The target, a RelE/StbE-family mRNA interferase toxin from a Parcubacteria group bacterium (possibly one domain of it): MRFRTHPVFDKEYAKLRAGEKMRFKIRRELFLKEPFHPLLHTHPLQGKYDGYWSINVGGNLRALYKYETSDSIVFSKIGTHHELFGS
The binder, a 69-residue minibinder, as it stands at the start: KKKISYKKFFRISFRRAKRRFRRYLAAIGGSSSSSESLEIAFYSILDEAIDEAAEKYEYDEEEDEEEQQ

This is the structural model for those sequences.
């Protein structure tokens, strides 16, 4: 599985604290090996984020992605559940 | 906060997590646990260790990304 990051993701990621950044990197490596590992709570989104997927990347932090191909994805947004979904 | 390298921040966090995970394993005393359960416990312990390191340290990730390539 290959990945890249969207400029919006990069901007949101840059605002994270050092611990949050490291937790994302660790979860990213798990995701690349096992995209549906139970720890990640990987699921498709609906409504506002239709066509996107969500993974849990530590605590209340979520990363949203979409597929470019069957074997490549783009990380598109990152933030707390509240920041992304309003709750 | 004291600024250190990405590699040192990771090493501090991971070493602390491994030590705590060994104590966790001893505390469950040979109780049956799935490999999935143990992996989830390790990530929880690692998250805590990362948070503790982040109370004292910062790191510059941009330098680390160049080194990885």
């Amino acid at each position: 599985m290959r990945f890249r990051t969207h400029p919006v993701f990069d901007k949101e990621y840059a605002k994270l604290r050092a611990g949050e950044k490291m937790r994302f990197k660790i979860r990213r490596e798990l995701f690349l090996k096992e995209p549906f590992h139970p720890l990640l709570h990987t699921h498709p989104l609906q409504g506002k984020y239709d066509g996107y997927w969500s993974i849990n990347v530590g605590g209340n932090l979520r990363a949203l992605y979409k597929y470019e191909t069957s074997d490549s994805i783009v990380f598109s947004k990152i933030g707390t559940h509240h920041e992304l979904f309003g709750s | 906060k004291k600024k250190i390298s990405y590699k040192k921040f990771f090493r501090i966090s991971f070493r602390r997590a491994k030590r705590r995970f060994r104590r966790y394993l001893a505390a469950i005393g040979g109780s049956s646990s799935s490999s999935e359960s143990l992996e989830i416990a390790f990530y929880s312990i690692l998250d805590e260790a990362i948070d503790e390191a982040a109370e004292k340290y910062e790191y510059d990730e941009e330098e680390d990304e160049e080194e990885q390539q």

Toxins of this family typically shut down protein synthesis by cutting mRNA. The site used here is mostly helical. The target offers greasy side chains (M22, I26, L30, L39) set among many positive ones (K21, R23, K25, R27, R28), with Y13, A18 and G19 on one side and H37 and P38 on another.

The starting binder meets this surface with three helices and a short strand. From helix 1, Y6, F9 and F10 lie against M22, with Y6 also reaching K25 and F10 reaching I26. From helix 2, I40, Y43, L46 and I50 cover greasy ground, E36 sits against P38, E39 hydrogen-bonds to H37, and D47 and D51 pair with R27 and R23. Y59 on the strand and E61 on helix 3 cover the A18, Y13 and K25 side. Everything below rests on computer-predicted structures and on predicted effects judged at the interface; none of it is measured in a lab.

Each round changes the best design so far, and a mutation is kept only if the prediction improves.

Start with I50 on the binder's helix 2, which nestles against the target's G19, M22 and R23. What is the expected effect of I50R on binding? It is expected to diminish binding, and by a large margin, so I50 stays. The model finds no dependable placement for R50. A likely reason is charge: arginine brings a positive group to a spot beside the target's own R23, and gives up a compact greasy side chain to do it.

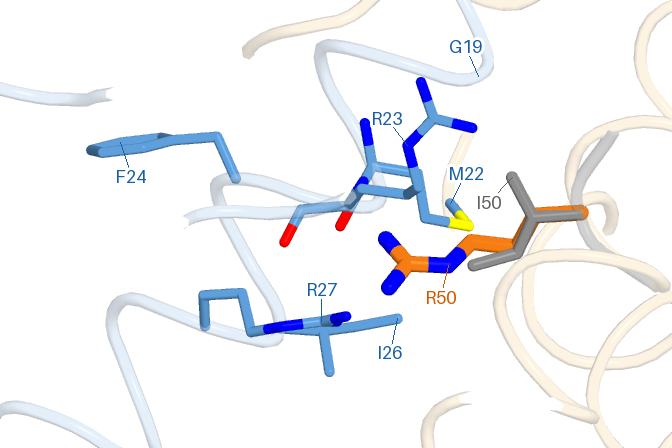
I50R on the binder, laid onto the earlier pose, with the old side chain in gray, the new one in orange and target residues including G19, M22 and R23 in blue. Only one of the repeated predictions is pictured each time, with dashes for its possible hydrogen bonds; the text counts only contacts that most of the models share.

Now E61 on helix 3, which hydrogen-bonds to the target's Y13, rests against it, and forms a salt bridge with K25. Is E61W likely to strengthen binding? No, it probably weakens it, and severely. The best design so far keeps E61. W61 settles into no reliable position in the model. Tryptophan is large and aromatic but carries no negative charge, so it cannot replace the salt bridge with K25, which probably accounts for at least part of the loss.

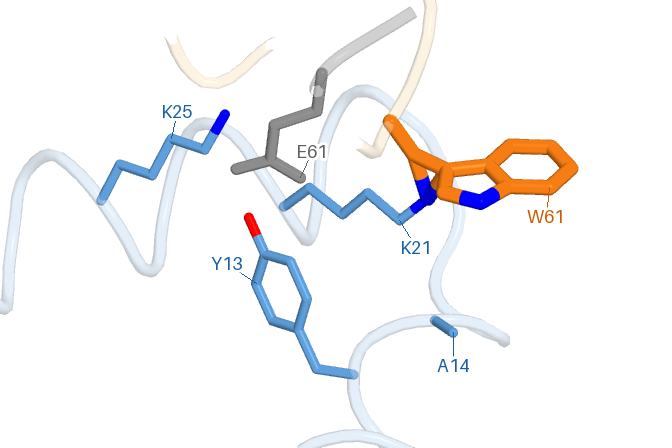
E61W on the binder, near the target's Y13, A14, K21 and K25.

D47 on helix 2 lies against the target's R23 and makes a salt bridge with R27. Glutamate has the same charge on a side chain one carbon longer. Which direction does binding move with D47E? Downward, by a plain margin in the prediction, and D47 remains. Yet E47 keeps both partners: it still touches R23 and still pairs with R27. The contacts therefore don't explain the drop; perhaps the longer side chain simply fits less comfortably here.

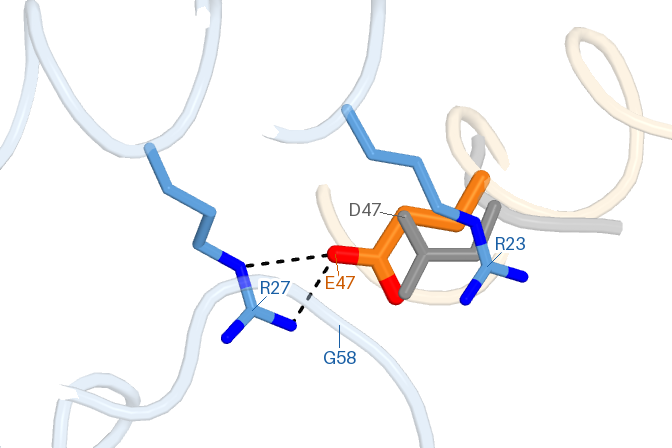
D47E on the binder, near the target's R23, R27 and G58.

Back to E61, still paired with K25 and in contact with Y13. What is the expected effect of E61P on binding? Again it is expected to diminish binding greatly, and the mutation is dropped. P61 touches only K21 on the target; the contacts with Y13 and K25 are gone. Proline, like tryptophan, has no charge to offer K25, so both results fit the idea that an acid matters at this position.

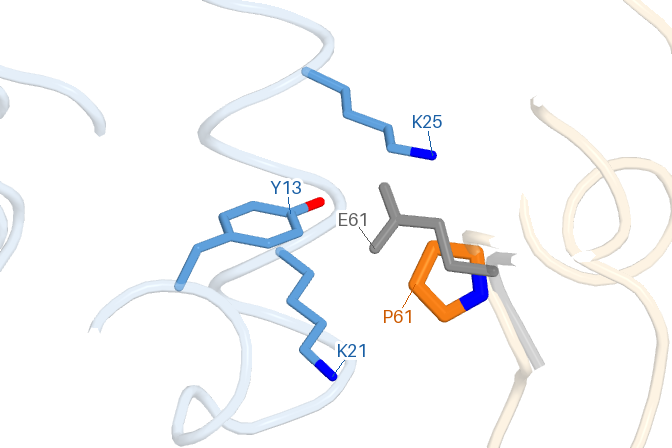
E61P on the binder, near the target's Y13, K21 and K25.

F9 on helix 1 presses its ring against the target's M22. Is F9E likely to strengthen binding? No, it probably weakens it, with a large predicted loss, so F9 stays in place. The model gives E9 no trustworthy position. Glutamate is charged and prefers water, which makes it a poor substitute for a greasy ring facing methionine.

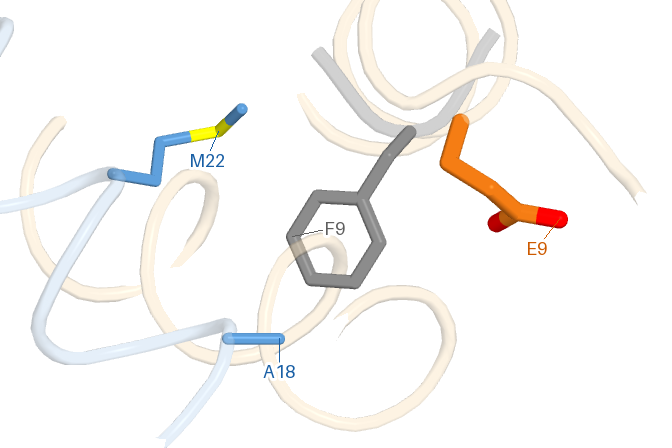
F9E on the binder, laid onto the earlier pose, near the target's A18 and M22.

Y59, on the binder's second strand, covers the target's A18 and M22, and its side chain hydrogen-bonds to the backbone of both. Phenylalanine is the same ring without the hydroxyl. Which direction does binding move with Y59F? Upward, by a plain margin, so F59 is carried forward in the best design so far. F59 still covers A18 and M22 but has lost the hydrogen bonds. The contacts alone would not foretell a gain; one possible reading is that a fully greasy ring suits this patch better than one with a polar group to satisfy.

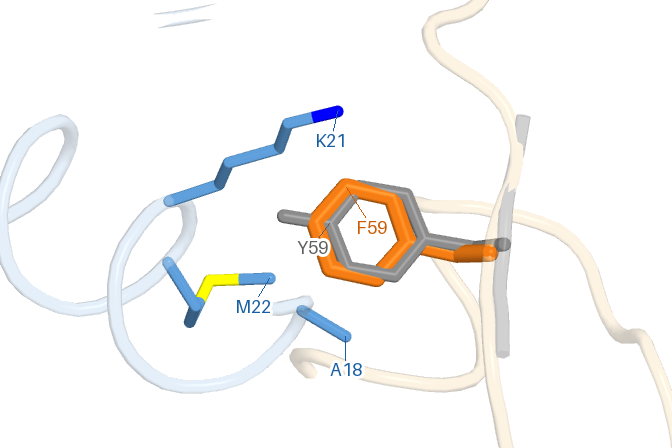
Y59F on the binder, near the target's A18, K21 and M22.

L46 on helix 2 sits against the target's I26, one greasy side chain on another. What is the expected effect of L46N on binding? It is expected to diminish binding heavily, and L46 is retained. N46 has no position the model can settle on. Asparagine is polar, so it probably cannot repay the loss of greasy contact with I26.

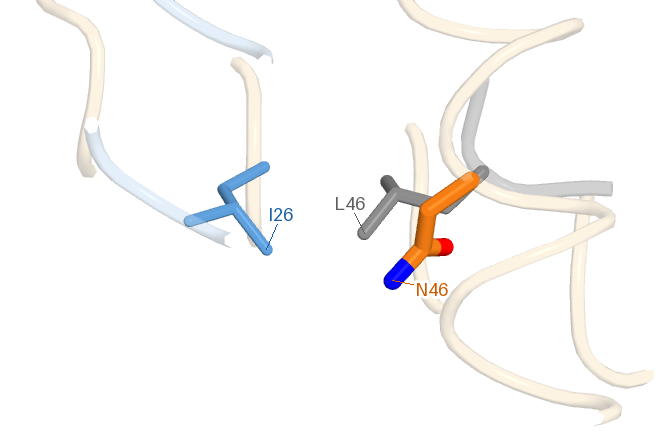
L46N on the binder, near the target's I26.

E66, towards the end of helix 3, has no lasting contact with the target. Is E66D likely to strengthen binding? No, it is probably neutral, and the best design so far keeps E66. D66 finds no lasting partner either. The charge is unchanged and nothing on the target is in reach, so a flat result is unsurprising.

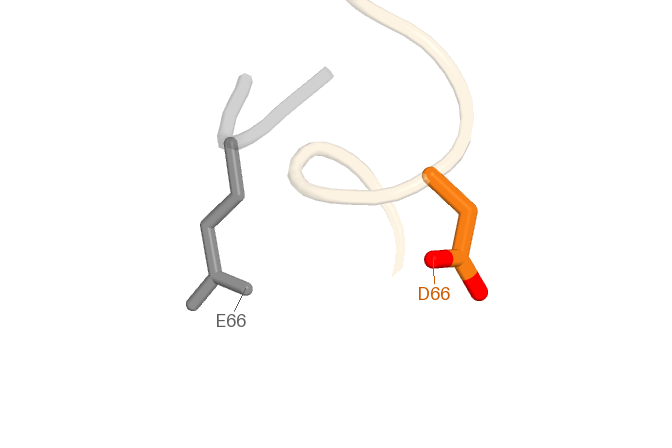
E66D on the binder, with the old binder laid onto the new pose and no target residue close enough to be drawn.

F10 on helix 1 touches two greasy target residues, M22 and I26. Which direction does binding move with F10Y? Nowhere; the prediction stays flat, and F10 is kept. Y10 still rests on M22 but no longer reaches I26. Tyrosine retains the aromatic ring, which may be why the change costs so little.

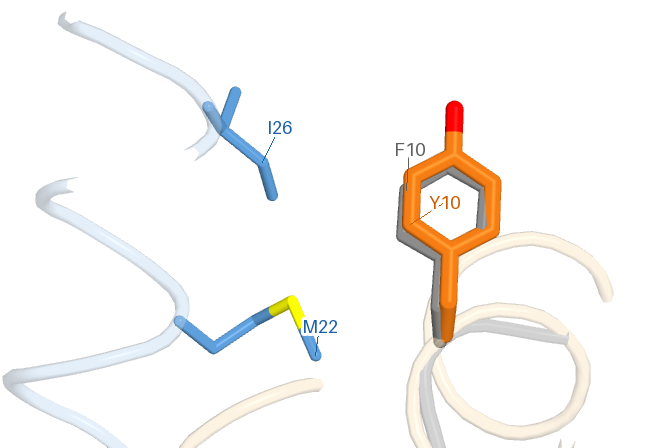
F10Y on the binder, near the target's M22 and I26.

The same residue, F10, can also be swapped for something long and positively charged. What is the expected effect of F10R on binding? It is expected to enhance binding, by a plain margin, and R10 joins F59 in the best design so far. R10 stays against M22 and forms a salt bridge with the target's E29. Elsewhere, the binder's F14 and I50 now both touch I26, the residue F10 has let go. The new pairing of opposite charges is a likely contributor.

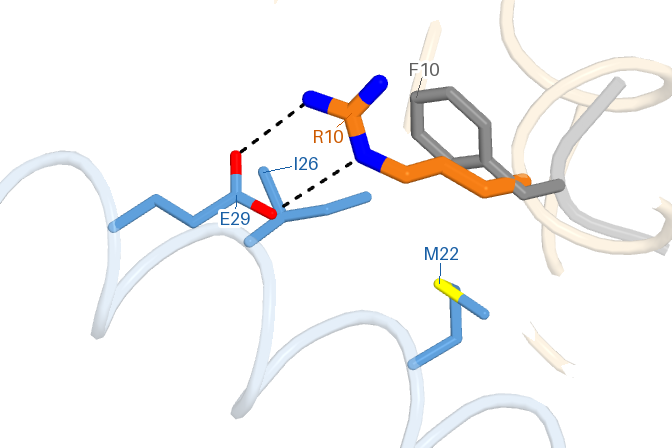
F10R on the binder, near the target's M22, I26 and E29.

E63 on helix 3 makes no lasting contact with the target. Is E63D likely to strengthen binding? No, it is probably neutral, so E63 remains. D63 is equally without a partner. As at position 66, one acid replaces another away from the target, leaving little for binding to respond to.

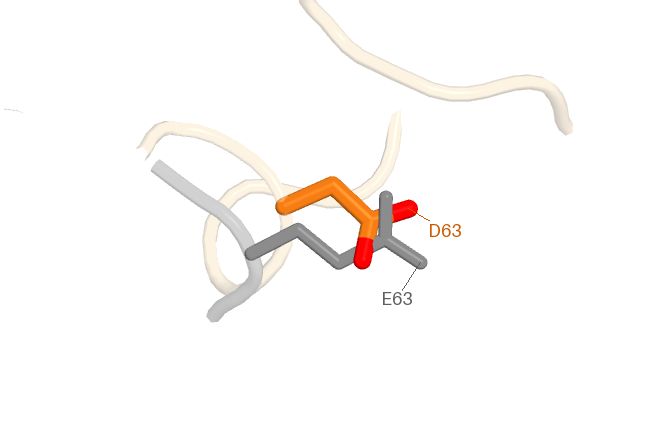
E63D on the binder, with no target residue close enough to be drawn.

Q68, near the binder's tail, leans on the target's F3. Which direction does binding move with Q68E? Nowhere that the prediction can distinguish, and Q68 stays. E68 loses the contact with F3 and gains nothing lasting in return. That the loss goes unnoticed suggests this contact at the edge contributes little.

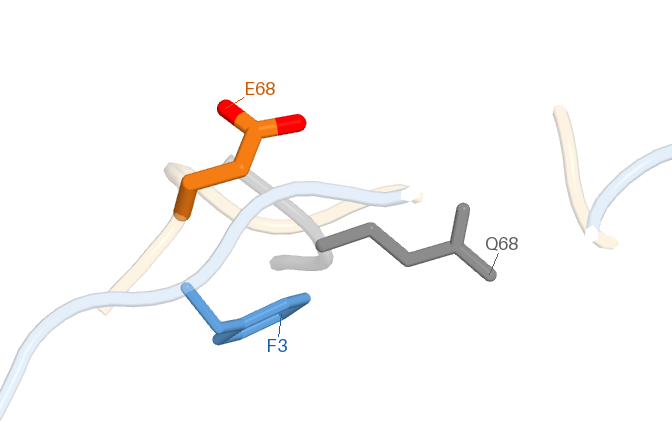
Q68E on the binder, with the old binder laid onto the new pose, near the target's F3.

E58 sits on strand 2 next to F59 and only grazes the target's A18. What is the expected effect of E58D on binding? It is expected to have no real effect, and E58 is kept. D58 makes the same glancing contact. Charge is preserved, and alanine offers no charged group for either acid to pair with.

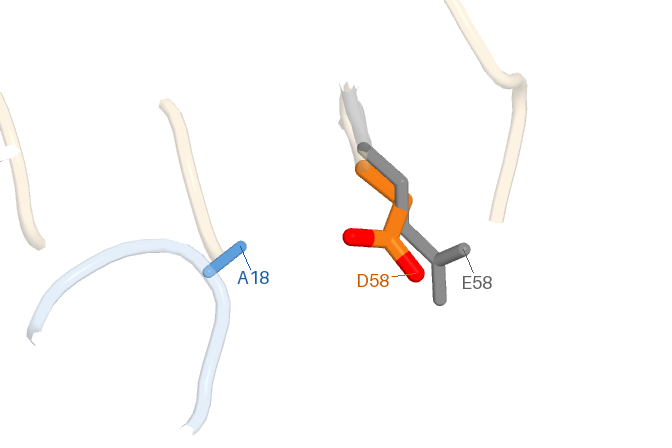
E58D on the binder, near the target's A18.

F9 returns, still resting on M22, and this time the replacement is also greasy, only smaller. Is F9V likely to strengthen binding? No, it probably weakens it, by a plain margin, so the phenylalanine stays. V9 does still touch M22. Around it, I50 loses I26 and F59 loses K21, while E61 gains some extra contact with K25. Valine is smaller and has no ring, so it probably covers less of the greasy surface. Greasiness alone does not seem to be enough here.

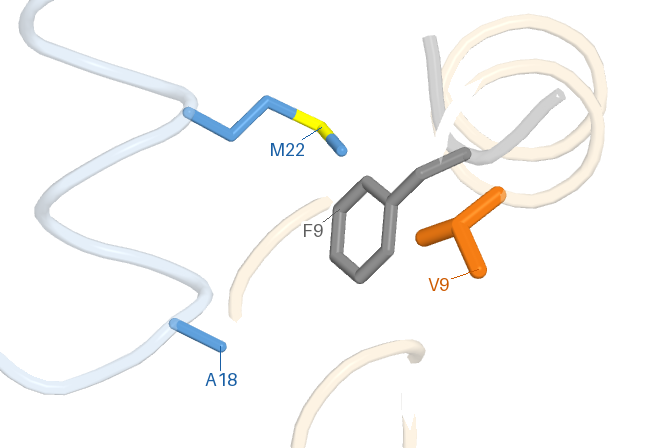
F9V on the binder, near the target's A18 and M22.

I40 on helix 2 lies against the target's L39. Which direction does binding move with I40T? Nowhere; it stays flat, and I40 is retained. T40 keeps the contact with L39. Threonine is similar in size to isoleucine, though more polar, and that similarity may be all this spot requires.

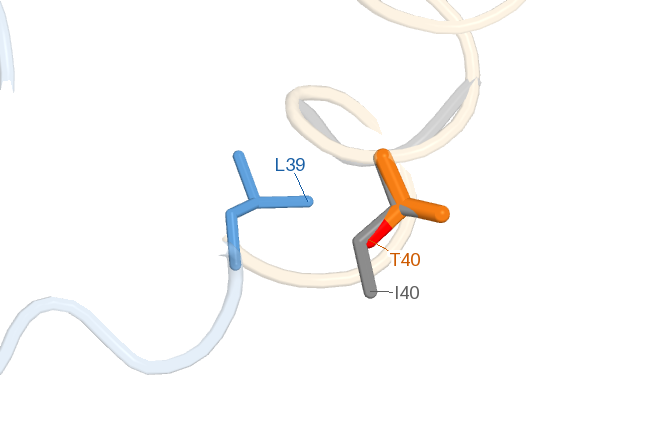
I40T on the binder, near the target's L39.

Y43 on helix 2 rests on the target's I26 and L39. What is the expected effect of Y43M on binding? None to speak of, and Y43 stays. M43 holds on to I26 and L39 and also touches R27. Methionine is greasy and long, so it can plausibly do the ring's work without improving on it.

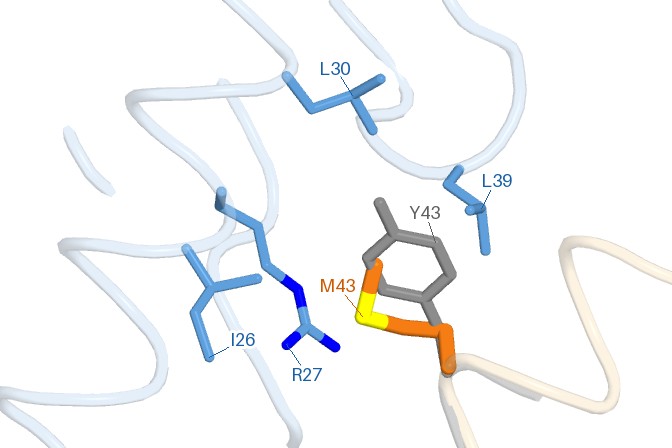
Y43M on the binder, near the target's I26, R27, L30 and L39.

Finally F59, which covers the target's A18, K21 and M22 in the best design so far. Is F59R likely to strengthen binding? No, it probably weakens it, and drastically, so F59 stays. R59 keeps no lasting contact, the whole binder shifts in its predicted pose, and E61 loses both Y13 and K25. A positive charge beside K21 is probably unwelcome, and arginine lacks the greasy ring that covered this patch.

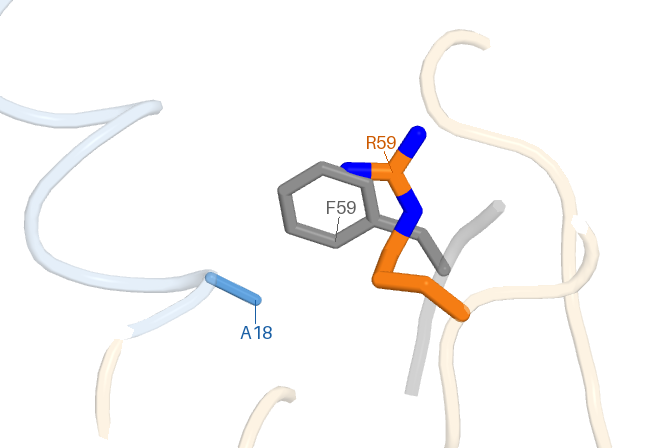
F59R on the binder, with the old binder laid onto the new pose, near the target's A18.

The best design overall carries two mutations, F10R and Y59F, and is predicted to bind far better than the starting binder: KKKISYKKFRRISFRRAKRRFRRYLAAIGGSSSSSESLEIAFYSILDEAIDEAAEKYEFDEEEDEEEQQ

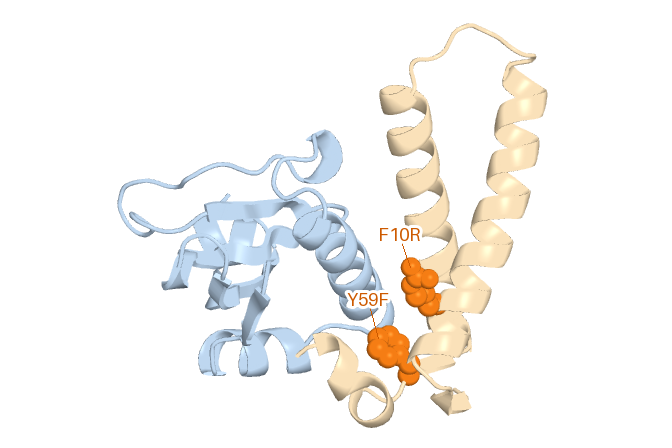
The whole final complex, with the target in pale blue, the binder in pale orange, and the changed side chains at positions 10 and 59 as orange spheres.

So what does this target want from a binder? The predictions favor a greasy core around M22 and I26, framed by acids that answer the target's positive charges. Position 9 favors a large aromatic side chain: valine loses ground and glutamate loses far more. Position 59 favors a ring without a hydroxyl, and arginine there is badly tolerated. Leucine at 46 and isoleucine at 50 look important, though each was tested against only one polar or charged replacement.

Among the charged positions, 61 favors glutamate, facing Y13 and K25, over two uncharged alternatives. Position 47 favors aspartate over glutamate, for reasons the contacts do not show. Position 10 favors arginine, which can reach E29, while phenylalanine and tyrosine come out level with each other behind it. D51 and E39 also pair with R23 and H37, but they are untested here.

Some places are forgiving. Positions 40 and 43 accept a change that keeps their contacts, and small changes at 58, 63, 66 and 68 make no clear difference. What the predictions warn against is a positive charge at 50 or 59, close to the target's own, and a polar or charged side chain where 9 and 46 meet M22 and I26. A positive charge pays only where, as at position 10, the target has an acid to meet it.